The starting design is a 64-residue minibinder of three helices, set against the peptide methionine sulfoxide reductase MsrB.

The target sequence: MSVSASGYELTPLTPSQVEEMSADLSAEERRVLLDHGTEHPFCGTLLDNKKEGVYHCRLCDLPLFSSNSKFDSGTGWPSFFQPYDKEHIRYIEDTSLGMTRTEIRCPRCDSHLGHVFPDGPPPTGQRYCLNSIAMVFRDQ

The starting binder: QTFRQTRSALLDILYYLIEQDPDYDPNSPEHKKEQVKRAMEMYEYLKGVKPAEKYIEELLKLLQ

Computed backbone of the complex, before any changes:
């Protein structure tokens, strides 16, 4: 059993648990979370969200990003300069299509979240670029 | 729109368009040029402003 520094369970879910939890996902949610799709730019519901709170994984509810790290990147997808907890993001080298990117996933349920780029603002220089549909916002 | 924001937007649009194209060949210079052109056009459509031509070469370098 694995627990993050911020006190959250990180034990990976089994494929059966993930399948059971994904039973009620819409086709678009499934395409993004499970099939690694990217939502259409400027269509995501969390893009313009300015509320204070925490962005959680849609599938397993692990906290992923704080509103304190959200910034306007101008890209059409929600952007953050650091995660809620570094242990709450799984990083994968993505060399598909002749390009090198770093994919980010939820470490518990392995849901596709988006990518991280080194073109972000201070203090981290990082831009975590997420599909809105992969997250659920919870007010503080 | 700052220079950083324009560059990041074009990059993300470019990756999005490539992901959506089942026929994209990463070894084809013609496909790369076509996708960069599409990214510039999509940016202009979404933002209402034509991005500077200098971004064409920057995006092509990223695809190499």
């Amino acid at each position: 059993m694995s627990v993050s520094a911020s006190g959250y369970e990180l034990t990976p879910l089994t494929p059966s648990q993930v399948e059971e939890m994904s039973a009620d996902l819409s086709a678009e949610e499934r395409r993004v979370l499970l099939d690694h799709g990217t939502e259409h730019p400027f269509c995501g519901t969390l893009l313009d969200n300015k509320k204070e709170g925490v962005y959680h994984c849609r599938l397993c509810d692990l906290p992923l990003f704080s509103s304190n790290s959200k910034f306007d990147s101008g890209t059409g997808w929600p952007s953050f300069f650091q995660p809620y907890d570094k242990e709450h993001i799984r990083y994968i080298e993505d060399t598909s299509l002749g390009m090198t990117r770093t994919e980010i996933r939820c470490p518990r349920c392995d849901s596709h979240l988006g990518h991280v780029f080194p073109d972000g603002p201070p203090p981290t220089g990082q831009r975590y670029c997420l599909n809105s549909i992969a997250m659920v916002f919870r007010d503080q | 729109q700052t220079f950083r924001q324009t560059r990041s937007a074009l990059l993300d649009i470019l990756y999005y368009l490539i992901e959506q194209d089942p026929d994209y060949d990463p070894n084809s210079p013609e496909h790369k040029k076509e996708q960069v052109k599409r990214a510039m056009e999509m940016y202009e459509y979404l933002k209402g402003v034509k991005p500077a031509e200098k971004y064409i070469e920057e995006l092509l370098k990223l695809l190499q």

Nothing here is measured in a laboratory: the structures are predicted, and every outcome is judged by computation.

The binder's first helix makes most of the contacts, lying across a site built largely from loops. Its early residues meet the target's Asp72, Ser73 and Asp119, its middle covers Thr75, Trp77, Phe117 and Arg127, and its far end reaches Thr38 and Arg101. The second helix rests against the target's Pro41 and Phe42, while a loop and the third helix approach the target's Leu97 to Met99. Each mutant is compared with the working design, the best so far, which begins as this sequence.

The binder's Tyr15, in the first helix, lies against the target's Met99, Arg101 and Phe117. Does Y15F, which removes its hydroxyl, give better predicted affinity? No, the two come out about equal, and tyrosine stays. Phenylalanine keeps those neighbours and adds the target's Leu97, although the binder's Tyr16 loses its hydrogen bond to the target's His40. The ring probably matters more here than the hydroxyl.

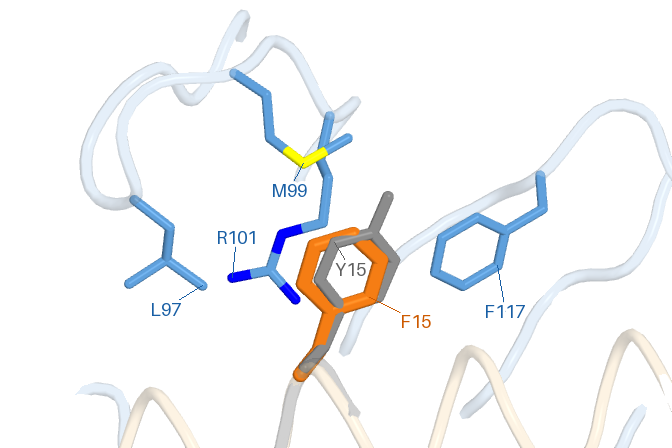
Y15F, with the old side chain in gray, the new in orange, and the target's Leu97, Met99, Arg101 and Phe117 in blue. Here and below, any dashes link polar atoms that lie close in one sampled model; the text follows the consensus of the predictions, so the two can differ.

Pro26, in a binder loop, touches the target's Leu97 and Gly98. Is it true that P26W would leave binding unaffected? No, binding is predicted to drop. Tryptophan reaches only the same residues, and the binder's Asp12 loses touch with the target's Thr75. The large ring may be awkward to accommodate in this loop.

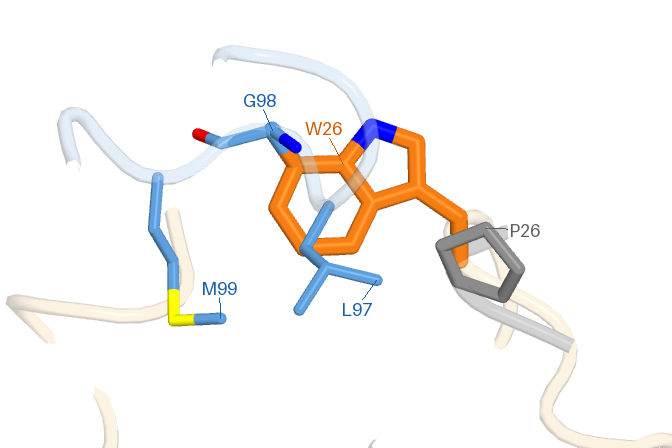
P26W beside the target's Leu97, Gly98 and Met99.

Leu11, in the first helix, rests on the target's Phe117. Does L11M hurt or help binding? In the prediction it helps, and this mutant becomes the working design. Methionine meets the same ring, so no new partner explains the gain. Its slender, flexible side chain may simply settle there more comfortably.

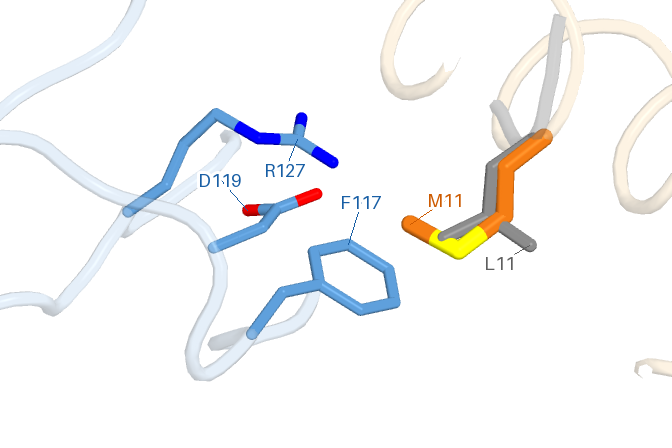
L11M with the target's Phe117, Asp119 and Arg127.

The binder's Met11 now holds that place against Phe117. Does M11I reduce binding? Yes, predicted binding falls, and methionine is kept. Isoleucine only grazes the target's Phe117 and Asp119. Both side chains are hydrophobic and similar in size, which suggests that the difference lies in shape.

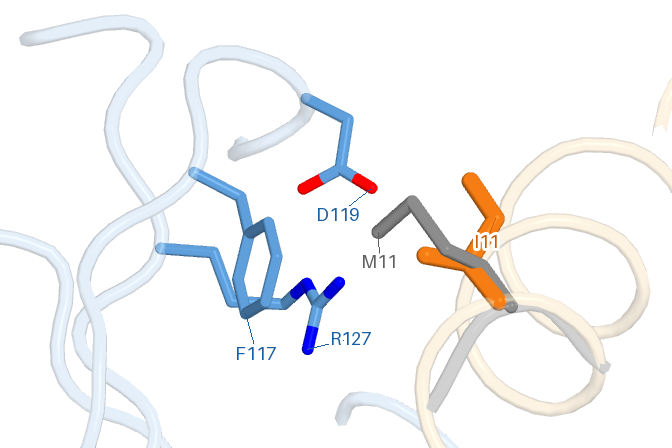
M11I near the target's Phe117, Asp119 and Arg127.

Next along the helix, Asp12 lies against the target's Thr75 and Trp77 and forms a salt bridge with its Arg127. Which is expected to bind more tightly, the D12F mutant or the working design? The working design, by a wide margin. The mutant cannot be placed reliably on the target, so its contacts are unknown. Losing the charge and adding a bulky ring could both contribute.

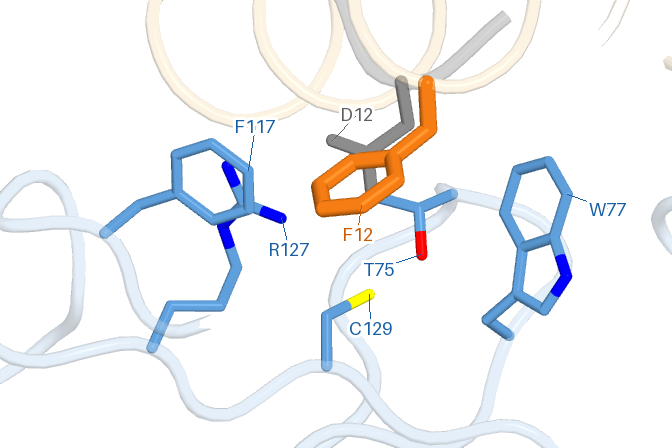
D12F with the target's Thr75, Trp77, Phe117, Arg127 and Cys129.

Leu63, in the third helix, touches the target's Met99. Does L63S improve affinity? No, the computed affinity is poorer. Serine still reaches Met99, while the binder's Pro26 parts from the target's Leu97. A small polar group may be a poorer companion for methionine than a hydrophobic one, though the contacts leave the cause uncertain.

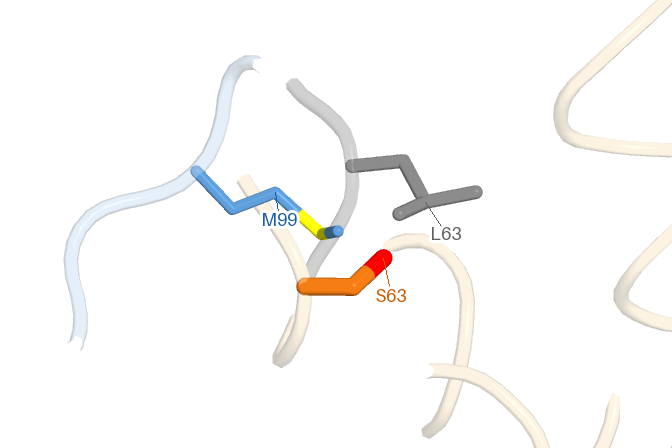
L63S beside the target's Met99.

Ala9, in the first helix, sits against the target's Thr75. Would A9Q leave binding as it is? Yes, predicted binding is essentially unaffected, and alanine stays. Glutamine touches the target's Gly74 and Thr75 and hydrogen bonds to the backbone of Ser73. Meanwhile the binder's Gln5 loses its bond to the backbone of the target's Asp72, so gain and loss may cancel.

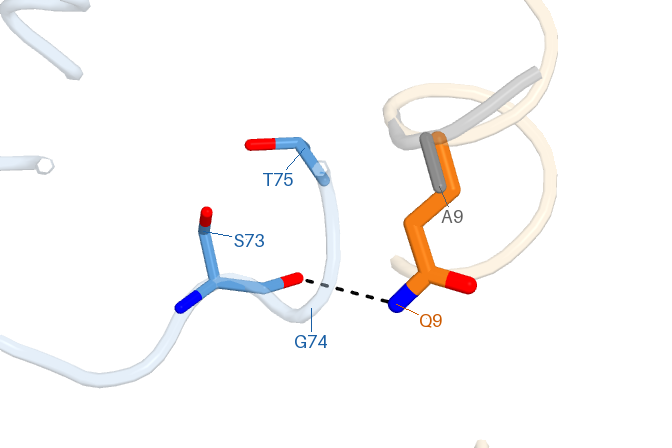
A9Q with the target's Ser73, Gly74 and Thr75.

Lys47, in the second helix, leans on the target's Phe42 and hydrogen bonds to the backbone of its Gly74. Would you say K47H hurts or helps? It helps predicted binding, and histidine joins Met11 in the working design. His47 keeps only the contact with Phe42, while the binder's Gln1 takes over the bond to Gly74. That handover, or the pairing of ring with ring, may account for the improvement.

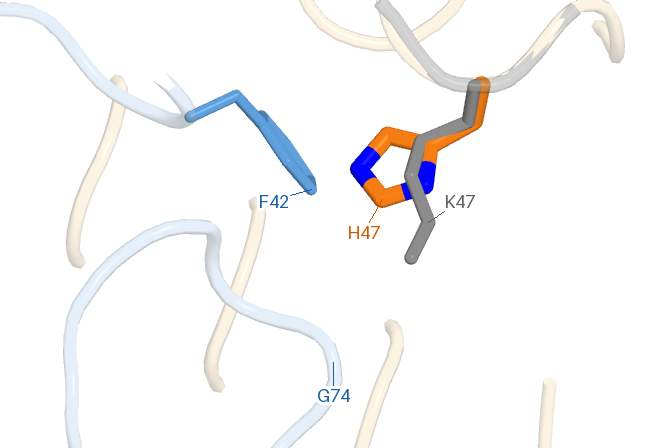
K47H near the target's Phe42 and Gly74.

Gln64, at the binder's C-terminus, just brushes the target's Gly98. Does Q64I weaken binding? No, modelled binding holds about level, and the change is not carried forward. Ile64 forms a hydrogen bond with Gly98, backbone to backbone. Such a bond may be worth little at a chain end, where water competes readily.

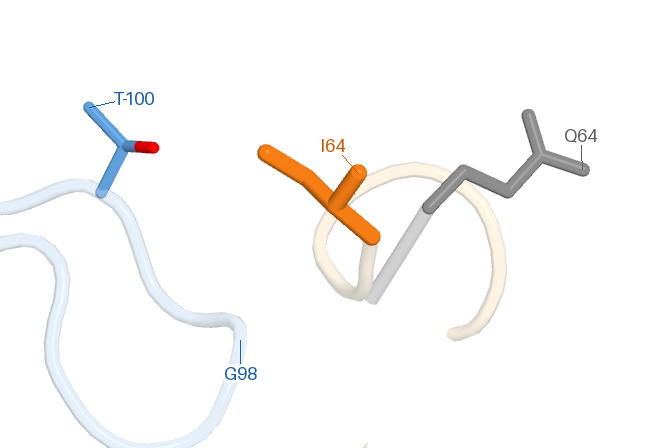
Q64I with the target's Gly98 and Thr100.

Ile13, in the first helix, has only a glancing contact with the target's Trp77. Between the I13Y mutant and the working design, which binds more tightly? The prediction favors the mutant, which becomes the working design. Tyrosine lies against the target's Pro41, Thr75 and Trp77 and hydrogen bonds to the Thr75 backbone. It seems to fill space that isoleucine leaves open, offering a ring to nonpolar surfaces and a polar tip to the loop.

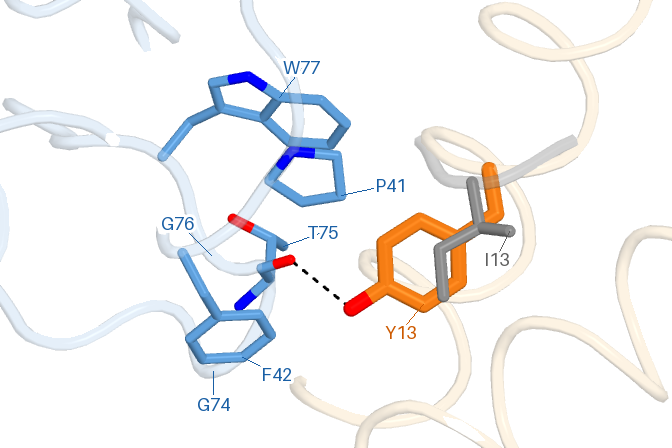
I13Y among the target's Pro41, Phe42 and Gly74 to Trp77.

Glu19, toward the end of the first helix, hydrogen bonds to the target's Thr38 and lies along its Arg101 in a salt bridge. Does E19S give better affinity? No, the expected affinity is poorer. Serine loses these partners and scarcely reaches the target's Leu97. Both the length and the charge of glutamate are probably useful here, although this mutant cannot separate them.

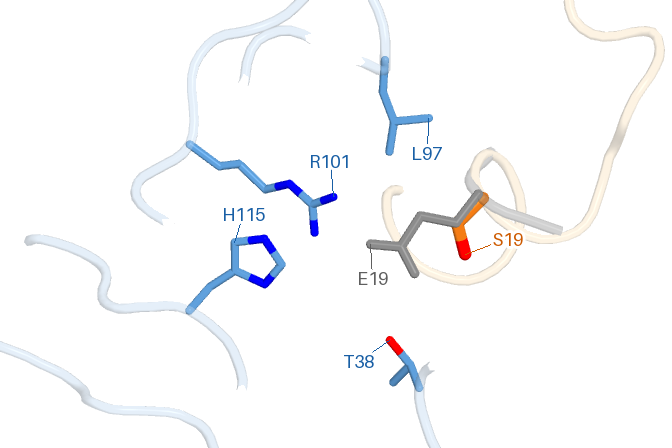
E19S with the target's Thr38, Leu97, Arg101 and His115.

Ser8, earlier in that helix, hydrogen bonds to the target's Asp119 and touches its Arg127. Is it true that S8W would make no difference to binding? Yes, the prediction is much the same, and serine stays. Tryptophan spreads over the target's Phe71, Ser73, Asp119, Gly120, Pro121 and Arg127 and bonds to the Asp119 backbone, while the binder's Asp12 loses contact with the target's Thr75. The cost of fitting the ring may offset the surface it covers.

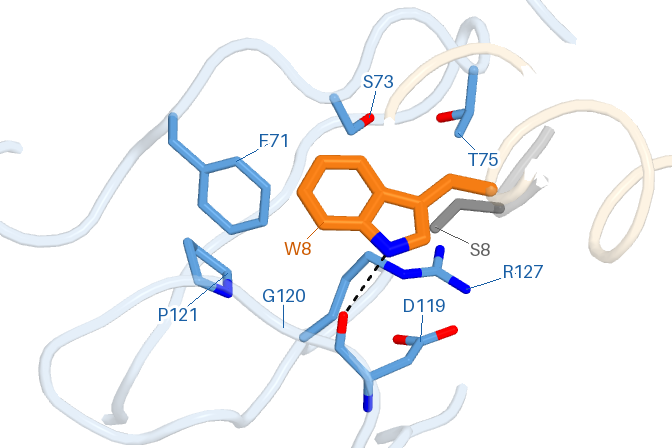
S8W among target residues including Phe71, Ser73, Asp119, Pro121 and Arg127.

Return to the binder's Asp12, beside the target's Thr75 and Trp77 and paired with its Arg127. Does D12V help or hurt? It hurts predicted binding severely. Valine keeps Thr75 and Trp77 and adds the target's Phe117, but cannot form the salt bridge. Since valine is close to aspartate in size, the missing charge is a likelier cause than crowding.

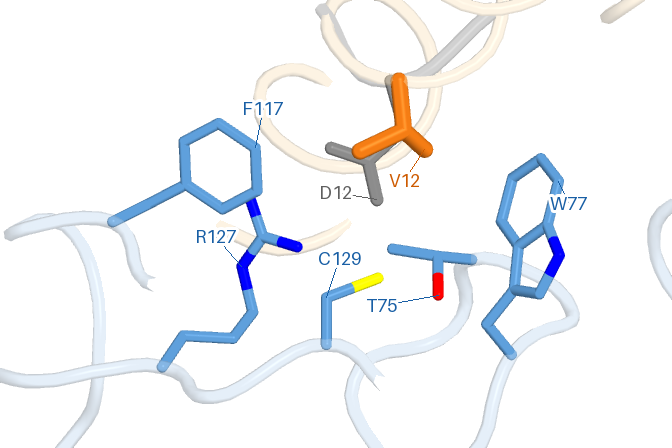
D12V with the target's Thr75, Trp77, Phe117, Arg127 and Cys129.

In the working design, the loop residue Pro26 touches only the target's Leu97. Does P26Q reduce binding? No, computed binding holds, and with no clear gain proline stays. Glutamine meets the target's Leu97 and Gly98, as tryptophan does. Proline itself thus seems dispensable, and the earlier drop may reflect tryptophan's bulk.

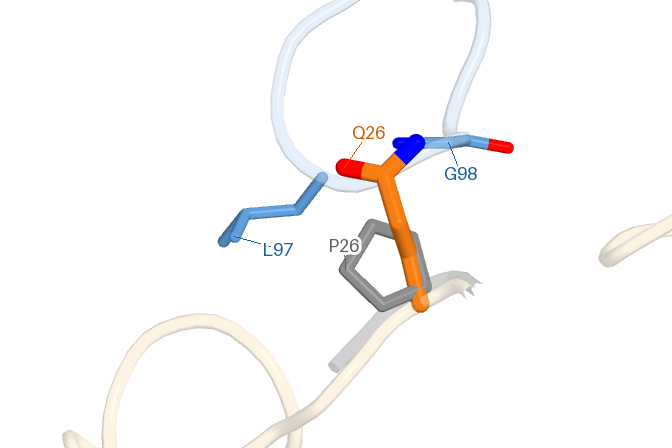
P26Q beside the target's Leu97 and Gly98.

The binder's Met11 still rests on the target's Phe117. Which should bind more tightly, the M11F mutant or the working design? The working design does, in the prediction. Phe11 finds no consistent contact with the target, and the binder's Gln1 lets go of the target's Gly74. A rigid ring apparently cannot follow the path that methionine takes.

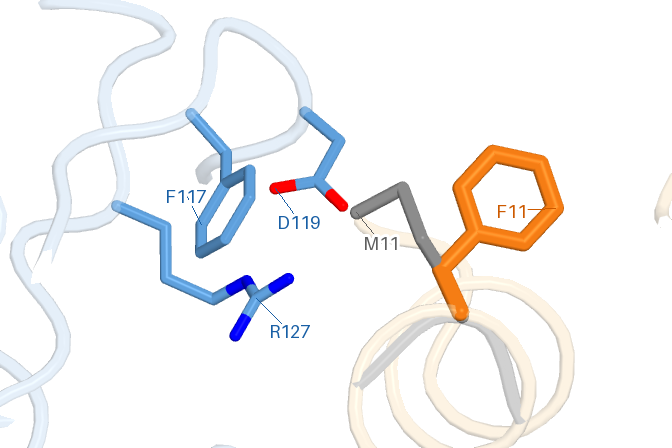
M11F near the target's Phe117, Asp119 and Arg127.

Consider the binder's Asp12 again, with its target neighbours Thr75, Trp77 and Arg127. Does D12I bring better affinity? No, predicted affinity is far poorer. Isoleucine touches the target's Thr75, Trp77, Phe117 and Cys129, but the salt bridge is gone, and the binder's Gln1, Arg4 and Tyr13 also lose contacts. As with valine, added hydrophobic contact seems no substitute for the charge pair.

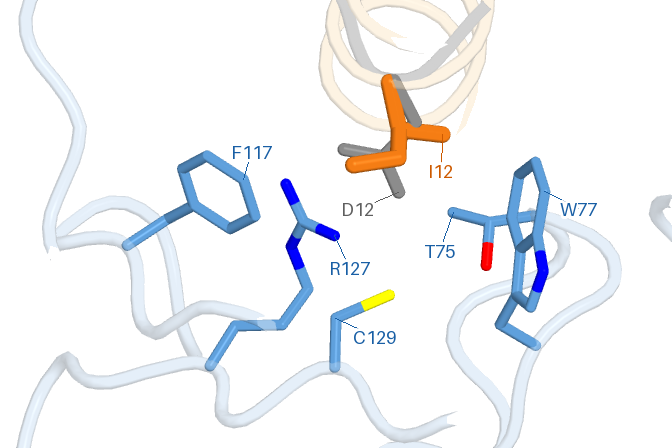
D12I among the target's Thr75, Trp77, Phe117, Arg127 and Cys129.

Leu63, in the third helix, now only skims the target's Gly98 and Met99. Would L63V leave binding unaffected? Yes, modelled binding is about the same, and leucine stays. Valine just brushes Gly98. Taken with the serine result, this suggests that hydrophobic character matters more than size here, though the two mutants come from different working designs.

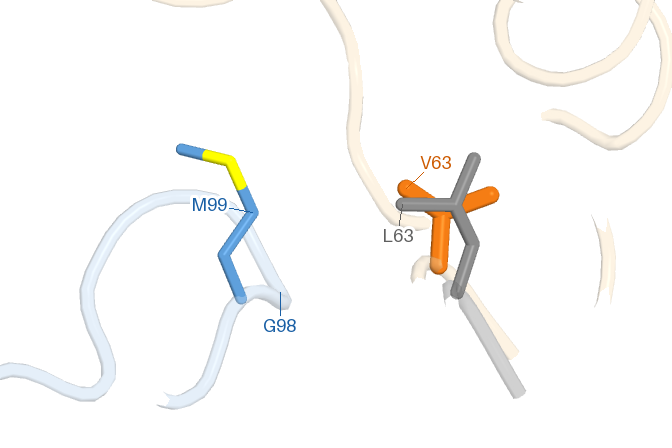
L63V beside the target's Gly98 and Met99.

What about M11T, at the binder methionine that meets the target's Phe117: does it hurt or help? Neither, by the prediction, so methionine remains. Threonine keeps the Phe117 contact. Elsewhere the binder's Arg4 settles against the target's Gly120 and Pro121, and the binder's Ser8 hydrogen bonds to the target's Arg127, which may compensate for the smaller side chain. Threonine branches near the backbone just as isoleucine does, so branching alone cannot explain isoleucine's result.

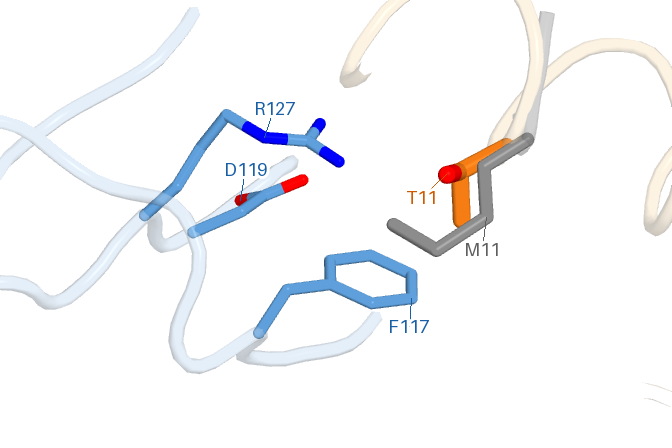
M11T with the target's Phe117, Asp119 and Arg127.

The binder's Ser8 bonds to the target's Asp119 and lies against its Arg127. Does S8E reduce binding? Yes, predicted binding falls sharply. Glutamate gains a salt bridge with Arg127 but brings its negative charge close to Asp119, and the binder's Gln5 and Asp12 lose touch with the target's Gly74 and Thr75, respectively. Because the larger tryptophan is tolerated, repulsion is a likelier explanation than size.

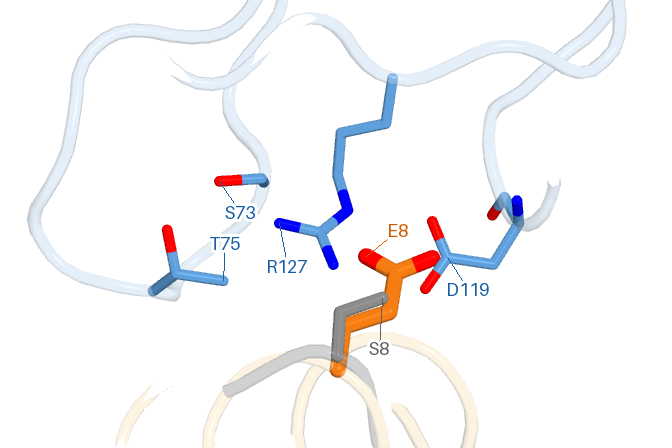
S8E with the target's Ser73, Thr75, Asp119 and Arg127.

The best design of the series carries L11M, K47H and I13Y. Its interface is modelled with confidence, and it is predicted to bind far better than the starting design.

Its sequence: QTFRQTRSALMDYLYYLIEQDPDYDPNSPEHKKEQVKRAMEMYEYLHGVKPAEKYIEELLKLLQ

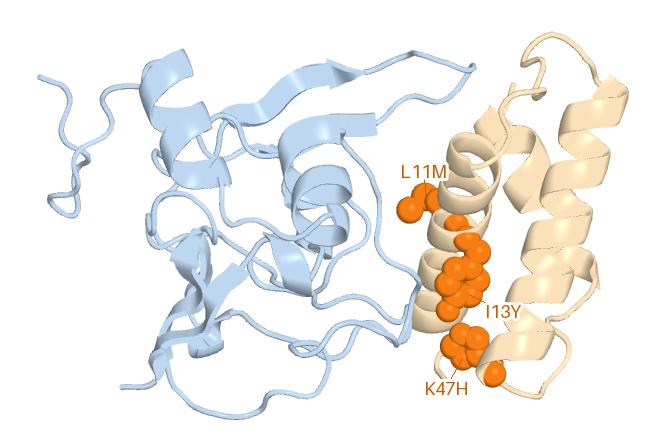
The whole final complex, with the target in pale blue, the binder in pale orange, and the changed side chains Met11, Tyr13 and His47 as orange spheres.

What, then, does this target want from a binder? The predictions favor a first helix that offers acidic side chains to the target's arginines: above all Asp12 to Arg127, and also Glu19 to Arg101. They favor tyrosine at binder position 13, reaching the target's Pro41, Thr75 and Trp77, and methionine at 11 against the target's Phe117, with threonine about as good. Tyrosine and phenylalanine serve alike at 15, and histidine is preferred to lysine at 47, beside the target's Phe42. The binder's Tyr16, Ile18, Met42 and Leu46 supply further nonpolar contact, though no mutant tests them.

The predictions argue most strongly against a hydrophobic residue at binder position 12 and against glutamate at 8, next to the target's Asp119. They also disfavor isoleucine or phenylalanine at 11, tryptophan at 26, and serine at 19 or 63. Extra contacts at 8, 9, 26 and 64 bring no predicted gain, so matching the target's charges and shape appears to count for more than touching more of it.